Q: What is the target, and where is the site?

A: It is a STAS domain-containing protein from Rhodobacterales, possibly just one domain of it. The site spans a strand near the N-terminus, a neighbouring helix and the loop between them.

Q: Here is the target sequence: MSDTTLSLDPKLDLRAAAPLKDAILELRGQDLTLDAAGVTHLGALGLQVIRAAAKTWAADGKTLDLINASNECEDQMILLGFSSKTICQWEAV

And here is the starting binder, a nanobody of 115 residues: QLQLVESGGGLVQAGGSMRLSCAASRNIDIVDMGWHRQAPGKQRELVAKILYEFTVYADSVKGRFTISRDNTKNTVYLQMNSLKVEDTAVYYCAARPSGELDLYWGQGTQVTVSS

The predicted pose of the binder on its target:
């Protein structure tokens, strides 16, 4: 169960990637929920930040989840090869 | 040195509302600013903060508390609605300027929620 929720900005594109990465990494070490209710656009670099976070959280043995994605946001994830169910999953090797 | 000027706090009935504010003493770039709380016998915990451009809430307060920031920067507000007895604690403002590793802390303000 998550202890902390980070609310995502409406546009997760190139401009948002570095600040999103910095914010997520500062919350490392705990279960974290990403709230996508406000997201209207998910770009490839924003998605890559979430994927890197999934790797980091899996390595730490902590849970990362994404909730409240709109159908439009879900469609954008699907275009990039993921879903709200899979975007935070990472299989350690 | 950064000083944090807190206002608000006090006694409120359960189900009531209260607003806290905190202003930084300098107009500098602050990347982490918000509120933590410490109840008697417990460790200090995050309540809510603005981290870069993102809002962060402890799950125990999400939906009831709202953090906001003045557009002129370096002042944050915590609107606390639907207060519960378990919200009773000393609430500390905390802020970290860009380029620094540690938070600066306010002196704290008591919030007491009576049943």
């Amino acid at each position: 169960m998550s202890d902390t929720t980070l609310s995502l900005d409406p546009k997760l594109d190139l401009r948002a990637a570095a600040p999103l990465k910095d914010a997520i990494l500062e919350l490392r070490g705990q279960d974290l929920t990403l709230d996508a209710a406000g997201v209207t656009h998910l770009g490839a670099l924003g998605l890559q930040v979430i994927r890197a976070a999934a790797k980091t959280w899996a390595a730490d043995g902590k849970t990362l989840d994404l909730i409240n994605a709109s159908n439009e946001c879900e469609d954008q994830m699907i275009l990039l090869g993921f879903s709200s169910k899979t975007i935070c999953q990472w299989e350690a090797v | 040195q950064l000083q944090l000027v807190e206002s608000g706090g006090g006694l409120v009935q359960a189900g009531g509302s209260m607003r806290l504010s905190c202003a930084a003493s300098r107009n500098i770039d602050i990347v982490d600013m918000g509120w933590h709380r410490q109840a008697p016998g417990k460790q200090r915990e995050l309540v809510a903060k603005i981290l870069y451009e993102f809002t962060v809430y402890a799950d125990s307060v999400k939906g009831r508390f709202t953090i906001s920031r003045d557009n002129t920067k370096n002042t944050v507000y915590l609107q606390m609605n639907s207060l519960k007895v378990e919200d009773t604690a000393v609430y500390y403002c905390a802020a970290r300027p860009s380029g620094e590793l540690d938070l600066y802390w306010g002196q704290g303000t008591q919030v007491t929620v009576s049943s």

How should I read the comparisons?

A: Every structure and binding effect here is computed, and none is measured. Numbering runs sequentially along each chain, without an antibody scheme. Each trial is compared with the current lead, initially the starting design.

Q: What does Y52S do to binding?

A: It is predicted to weaken binding greatly. In the starting design, Tyr52 in the binder's CDR2 lies against Asp22, Ala23 and Glu26 of the target helix and hydrogen-bonds to Glu26. Serine keeps a hydroxyl but probably cannot reach as far, and the variant has no reliable placement on the target.

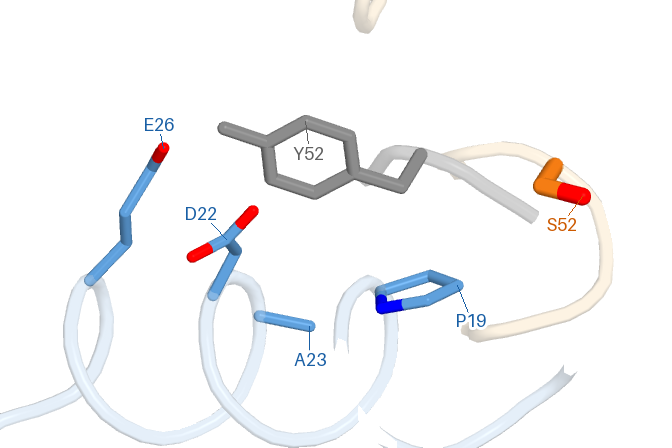
Y52S is overlaid on the lead's pose, with the old side chain gray, the new one orange, and target Pro19, Asp22, Ala23 and Glu26 blue. Here and below, any dashes link polar atoms that lie close in one sampled model; the description keeps to bonds found in a majority of the models.

Q: How would you describe the impact of F54D on binding?

A: Strongly negative, the predictions suggest, with no dependable pose. The binder's Phe54, also in CDR2, sits between strand and helix, touching target Leu6, Asp9, Pro19, Leu20 and Ala23. Aspartate would put a negative charge into this mostly hydrophobic pocket, which is probably costly.

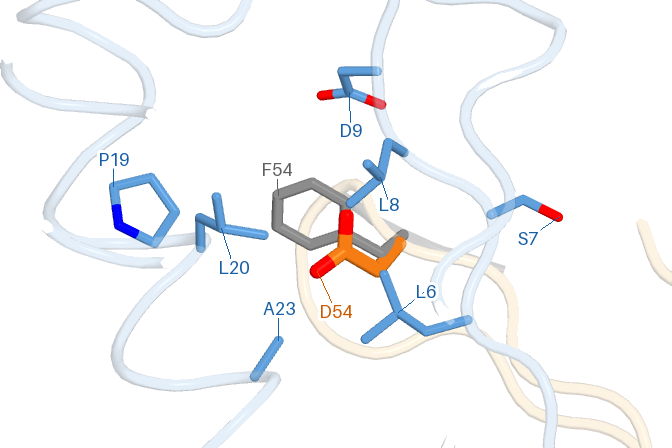
F54D is overlaid on the lead's pose near target Leu6, Asp9, Pro19, Leu20 and Ala23.

Q: Would the binder bind better or worse after V56T/R96N?

A: Much worse, as modelled. The binder's Val56 in CDR2 contacts target Leu6 and Leu27, while its Arg96 in CDR3 forms a salt bridge with target Glu26. Threonine adds polarity beside the leucines and asparagine removes the charge. The variant's placement is uncertain, and either mutation could be responsible.

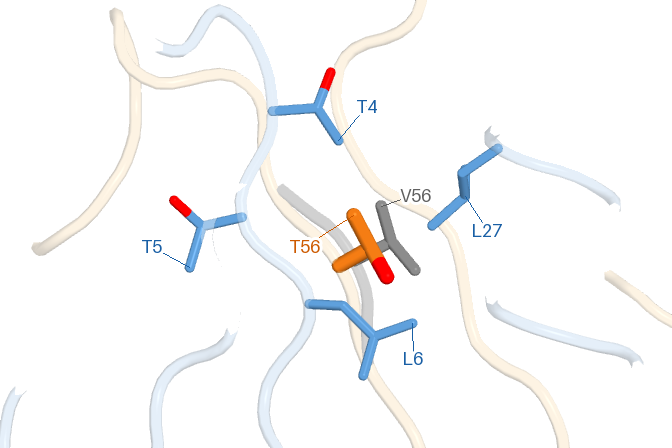
V56T is overlaid on the lead's pose near target Thr4, Thr5, Leu6 and Leu27.

Q: What does Y52D/F54K do to binding?

A: It sharply weakens predicted binding, leaving no trustworthy pose. The binder loses both aromatic rings. Aspartate would face the target's acidic Asp22 and Glu26, and lysine would bring a charge into the hydrophobic pocket, though their effects cannot be separated here.

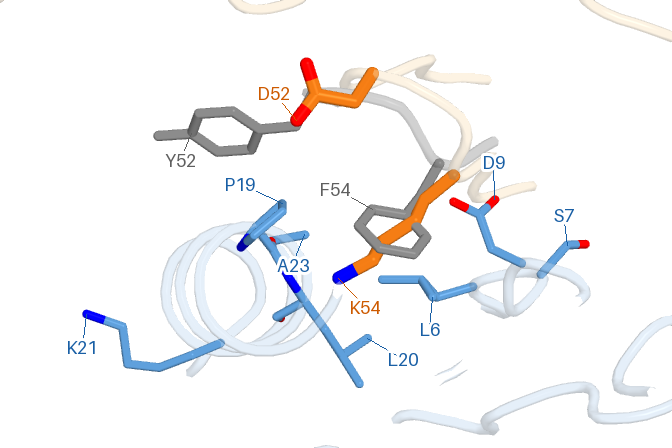
Y52D/F54K is overlaid on the lead's pose near target Leu6, Asp9, Pro19, Leu20 and Ala23.

Q: How would you describe the impact of Y52N?

A: Very negative, by prediction, and the complex is no longer well defined. Asparagine can form hydrogen bonds, but it probably cannot replace the broad surface that the binder's tyrosine lays against the target helix.

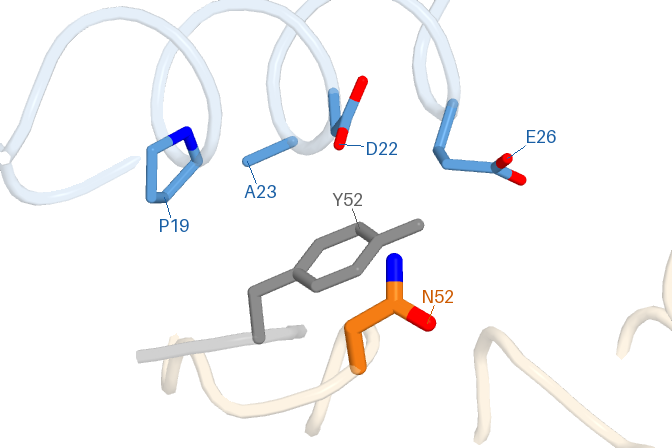
Y52N is shown with target Pro19, Asp22, Ala23 and Glu26.

Q: Would binding be better or worse after F54Y?

A: Far worse, according to the prediction, with no convincing pose. Tyrosine only adds a hydroxyl to the binder's Phe54. The pocket around target Leu6 and Leu20 may lack either the room or a hydrogen-bond partner for it.

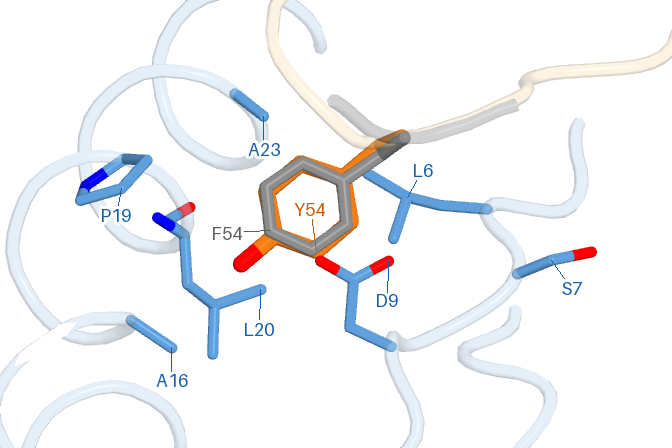
F54Y is overlaid on the lead's pose near target Leu6, Ala16, Pro19, Leu20 and Ala23.

Q: What does D32R/Y52A do to binding?

A: It is expected to weaken binding severely. The binder's Asp32 in CDR1 sits near the like-charged target Glu26, so arginine could be attractive there, but alanine strips away the binder's Tyr52 ring. The variant cannot be placed reliably. The lost ring may be enough to explain that, leaving arginine's own effect unknown.

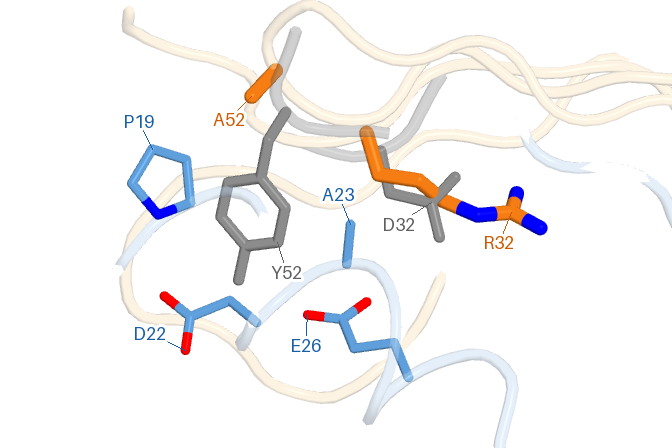
D32R/Y52A is overlaid on the lead's pose near target Pro19, Asp22, Ala23 and Glu26.

Q: How would you describe the impact of F54V?

A: Heavily negative in the prediction, with the pose in doubt. Valine keeps binder position 54 hydrophobic, but it is short and branched. It probably cannot span the pocket from target Leu6 to Pro19 as phenylalanine does.

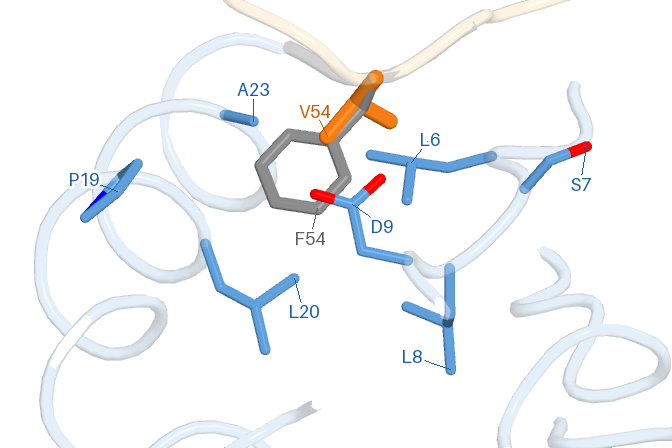
F54V is overlaid on the lead's pose near target Leu6, Asp9, Pro19, Leu20 and Ala23.

Q: Would the binder bind better or worse after Y57T?

A: Much better, as modelled, and this variant becomes the current lead. Binder position 57 in CDR2 makes a backbone-to-backbone hydrogen bond with target Thr5 both before and after, so the contacts do not explain the gain. Threonine suits extended strands and might steady that pairing.

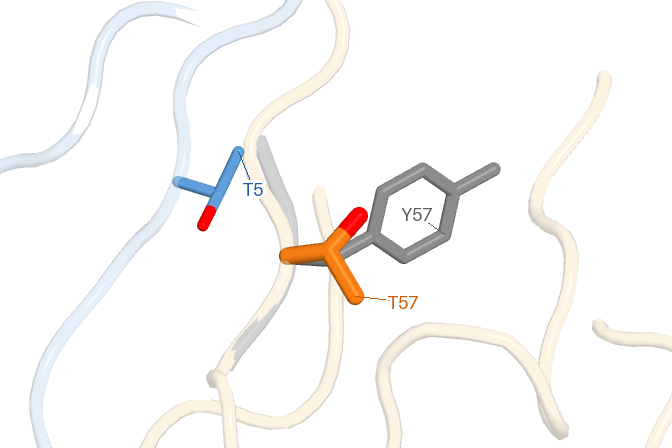
Y57T is shown with target Thr5.

Q: What does L51I/V56I do to binding?

A: It greatly weakens predicted binding, and no clear pose remains. In CDR2, the binder's Leu51 rests against target Ala23, Glu26 and Leu27, and its Val56 meets target Leu6 and Leu27. Both replacements are hydrophobic, which suggests that shape matters at one or both positions.

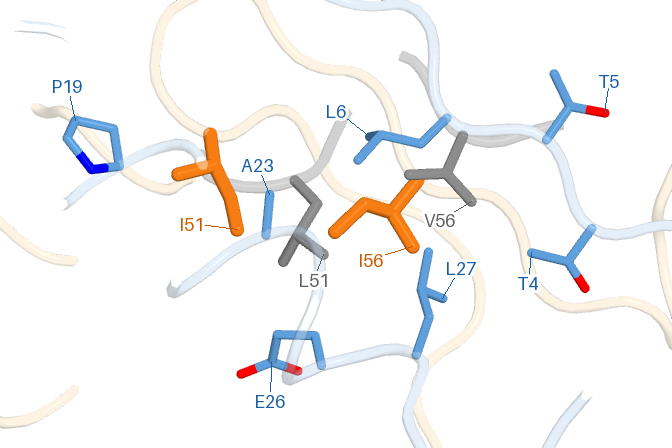
L51I/V56I is shown with target Leu6, Ala23, Glu26 and Leu27.

Q: How would you describe the impact of Y52R?

A: Strongly negative, the prediction indicates. Arginine at binder position 52 might seem to complement target Asp22 and Glu26, yet the variant has no dependable placement. A flexible, charged chain is apparently a poor substitute for tyrosine's ring and hydroxyl.

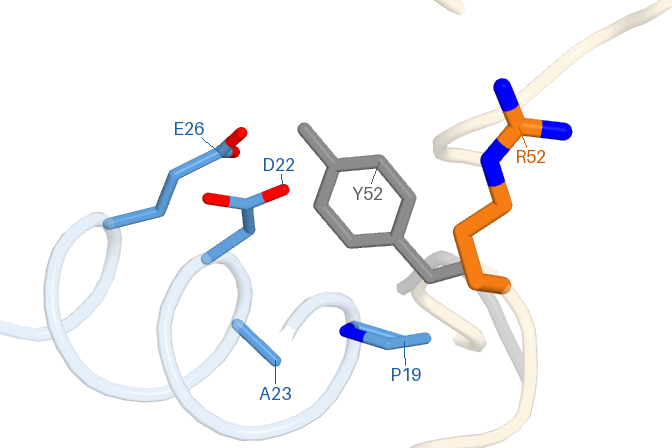
Y52R is overlaid on the lead's pose near target Pro19, Asp22, Ala23 and Glu26.

Q: Would binding be better or worse after K49Y?

A: Far worse, by prediction, with an uncertain pose. The binder's Lys49 in CDR2 only grazes target Leu27, so its contacts hardly explain the loss. A bulky ring might crowd nearby interface residues.

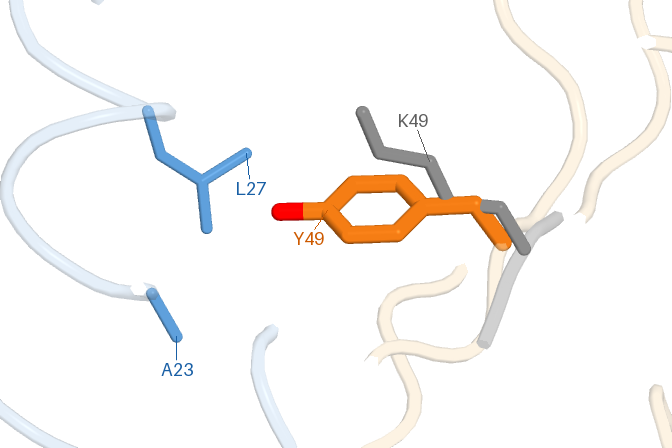
K49Y is overlaid on the lead's pose near target Ala23 and Leu27.

Q: What does E53P do to binding?

A: It weakens computed binding by a wide margin. The binder's Glu53 in CDR2 lies against the like-charged target Asp9. Proline removes that repulsion and just brushes target Asp9 and Pro19, but neighbouring contacts change. Binder Phe54 gains target Leu8, while binder Leu51 loses target Leu27 and binder Tyr52 loses target Asp22 and Ala23. Proline's rigid backbone may distort the loop.

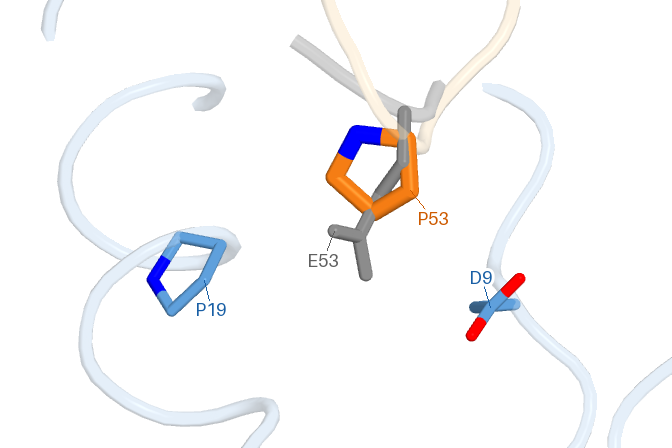
E53P is shown with target Asp9 and Pro19.

Q: How would you describe the impact of E53N/T55A?

A: Positive, as predicted, so both mutations join Y57T in the current lead. The binder's Asn53 only skims target Asp9 and carries no charge to repel it. At binder position 55, alanine keeps threonine's backbone hydrogen bond to target Ser7. Charge relief is a plausible cause, but this trial isolates neither mutation.

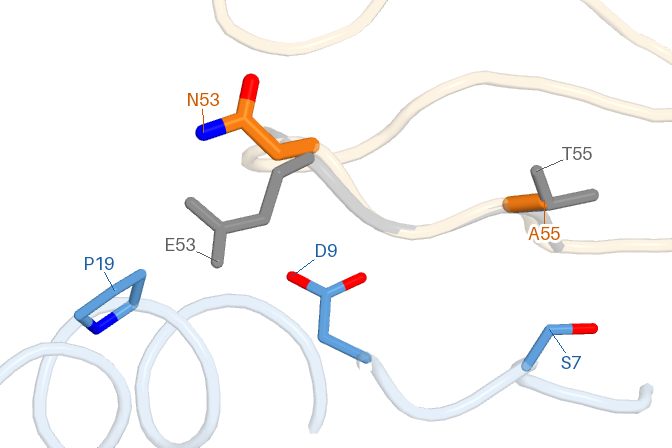
E53N/T55A is shown with target Ser7, Asp9 and Pro19.

Q: Would the binder bind better or worse after N53G?

A: Better, the prediction says, and the current lead now carries Gly53 alongside Ala55 and Thr57. Asparagine and glycine both make only marginal contact with target Asp9, so the contacts offer no explanation. Glycine may let CDR2 turn with less strain.

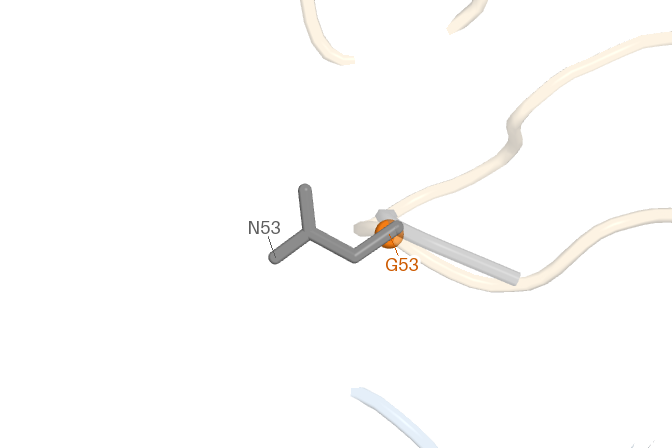
N53G is shown with no target residue close enough to be drawn.

Q: What does F54L/V56Y do to binding?

A: It is predicted to weaken binding drastically, with no credible pose. Leucine may underfill the pocket that the binder's Phe54 occupies, while tyrosine may be too large beside target Leu6 and Leu27. Either or both could account for the loss.

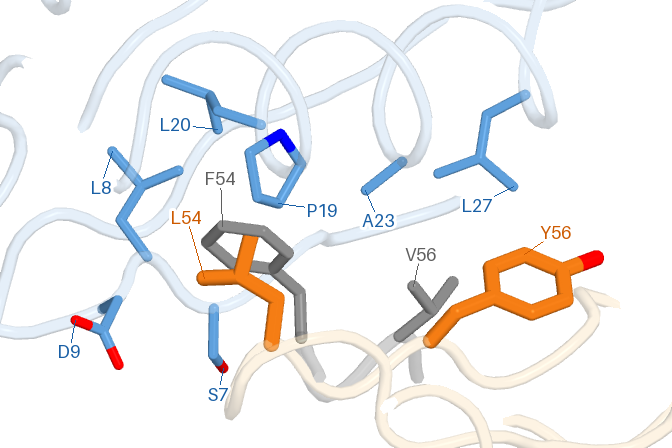
F54L/V56Y is shown with target Asp9, Pro19, Leu20, Ala23 and Leu27.

Q: How would you describe the impact of Y52R/F54G?

A: Very negative, as computed, and the placement is unreliable. In the current lead, binder Tyr52 touches target Pro19 as well as Asp22, Ala23 and Glu26. Arginine already fared badly there alone, and glycine at binder position 54 leaves no side chain to fill the pocket.

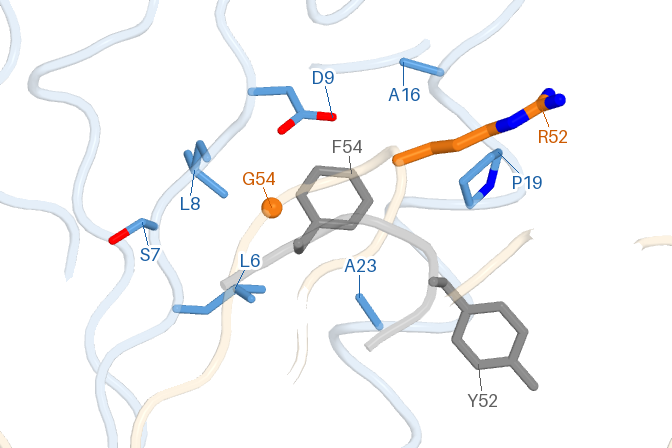
Y52R/F54G is shown with target Leu6, Asp9, Ala16, Pro19 and Ala23.

Q: Would binding be better or worse after G53L?

A: Worse, going by the prediction. Where glycine scarcely met target Asp9, the binder's Leu53 now rests on target Pro19. Binder Phe54 gains target Leu8, but binder Tyr52 loses its contact with Pro19. Leucine may displace that tyrosine or restrict the turn, so an added contact need not help.

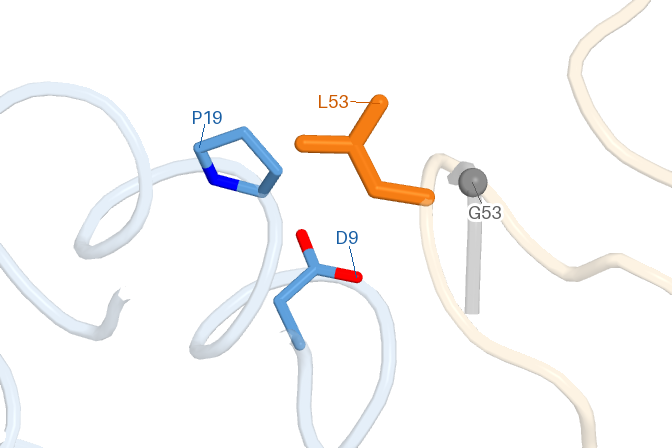
G53L is shown with target Asp9 and Pro19.

Q: What does K49W/F54D do to binding?

A: It severely weakens predicted binding and leaves the pose unresolved. Tryptophan adds bulk where binder Lys49 lightly touches target Leu27, and aspartate again puts charge into the hydrophobic pocket. F54D was very damaging alone, so tryptophan's share is unknown.

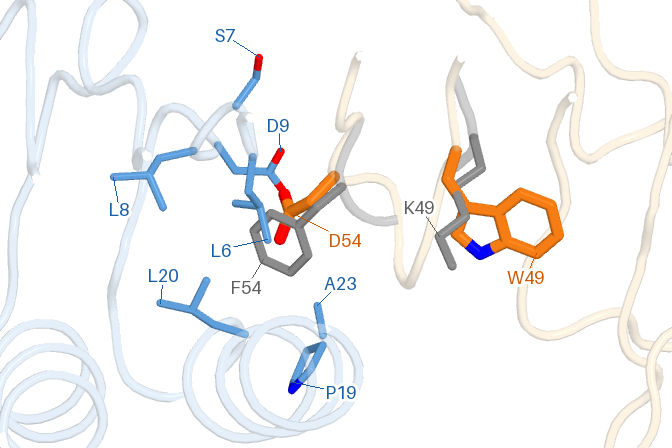
K49W/F54D is overlaid on the lead's pose near target Leu6, Asp9, Pro19, Leu20 and Ala23.

Q: Which design ranks highest overall?

A: The one carrying E53G/T55A/Y57T relative to the start. Its interface is modelled with confidence, and it is predicted to bind far better than the starting design. Its sequence is: QLQLVESGGGLVQAGGSMRLSCAASRNIDIVDMGWHRQAPGKQRELVAKILYGFAVTADSVKGRFTISRDNTKNTVYLQMNSLKVEDTAVYYCAARPSGELDLYWGQGTQVTVSS

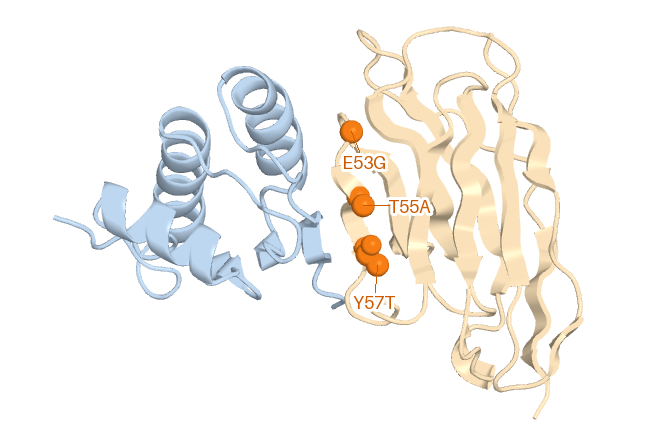
The whole final complex is shown with the target pale blue, the binder pale orange and the side chains that differ from the start as orange spheres.

Q: What does this target want from a binder?

A: The predictions favor a CDR2 that pairs with the target's strand while covering its helix. The binder's Phe54 fills the hydrophobic pocket between them, and its Tyr52 lies along the helix and hydrogen-bonds to target Glu26. Every variant replacing either fared far worse. Binder Leu51 and Val56 extend the hydrophobic contact, though they were only changed in double mutations.

Binder positions 55 and 57 bond through their backbones to target Ser7 and Thr5. Threonine is strongly favored over tyrosine at 57, while alanine at 55 is compatible but untested alone. At binder position 53, small, flexible, uncharged glycine ranks best.

The modelled interface also uses the binder's framework: Asp59 hydrogen-bonds to target Asp3 and Thr5, and Lys62 forms a salt bridge with target Asp35. Binder Arg96 pairs with target Glu26. No trial isolates these three.

The predictions argue against proline or leucine at binder position 53, a large aromatic at 49, and trading the rings at 52 and 54 for small or charged side chains. At 54, even an added hydroxyl is disfavored.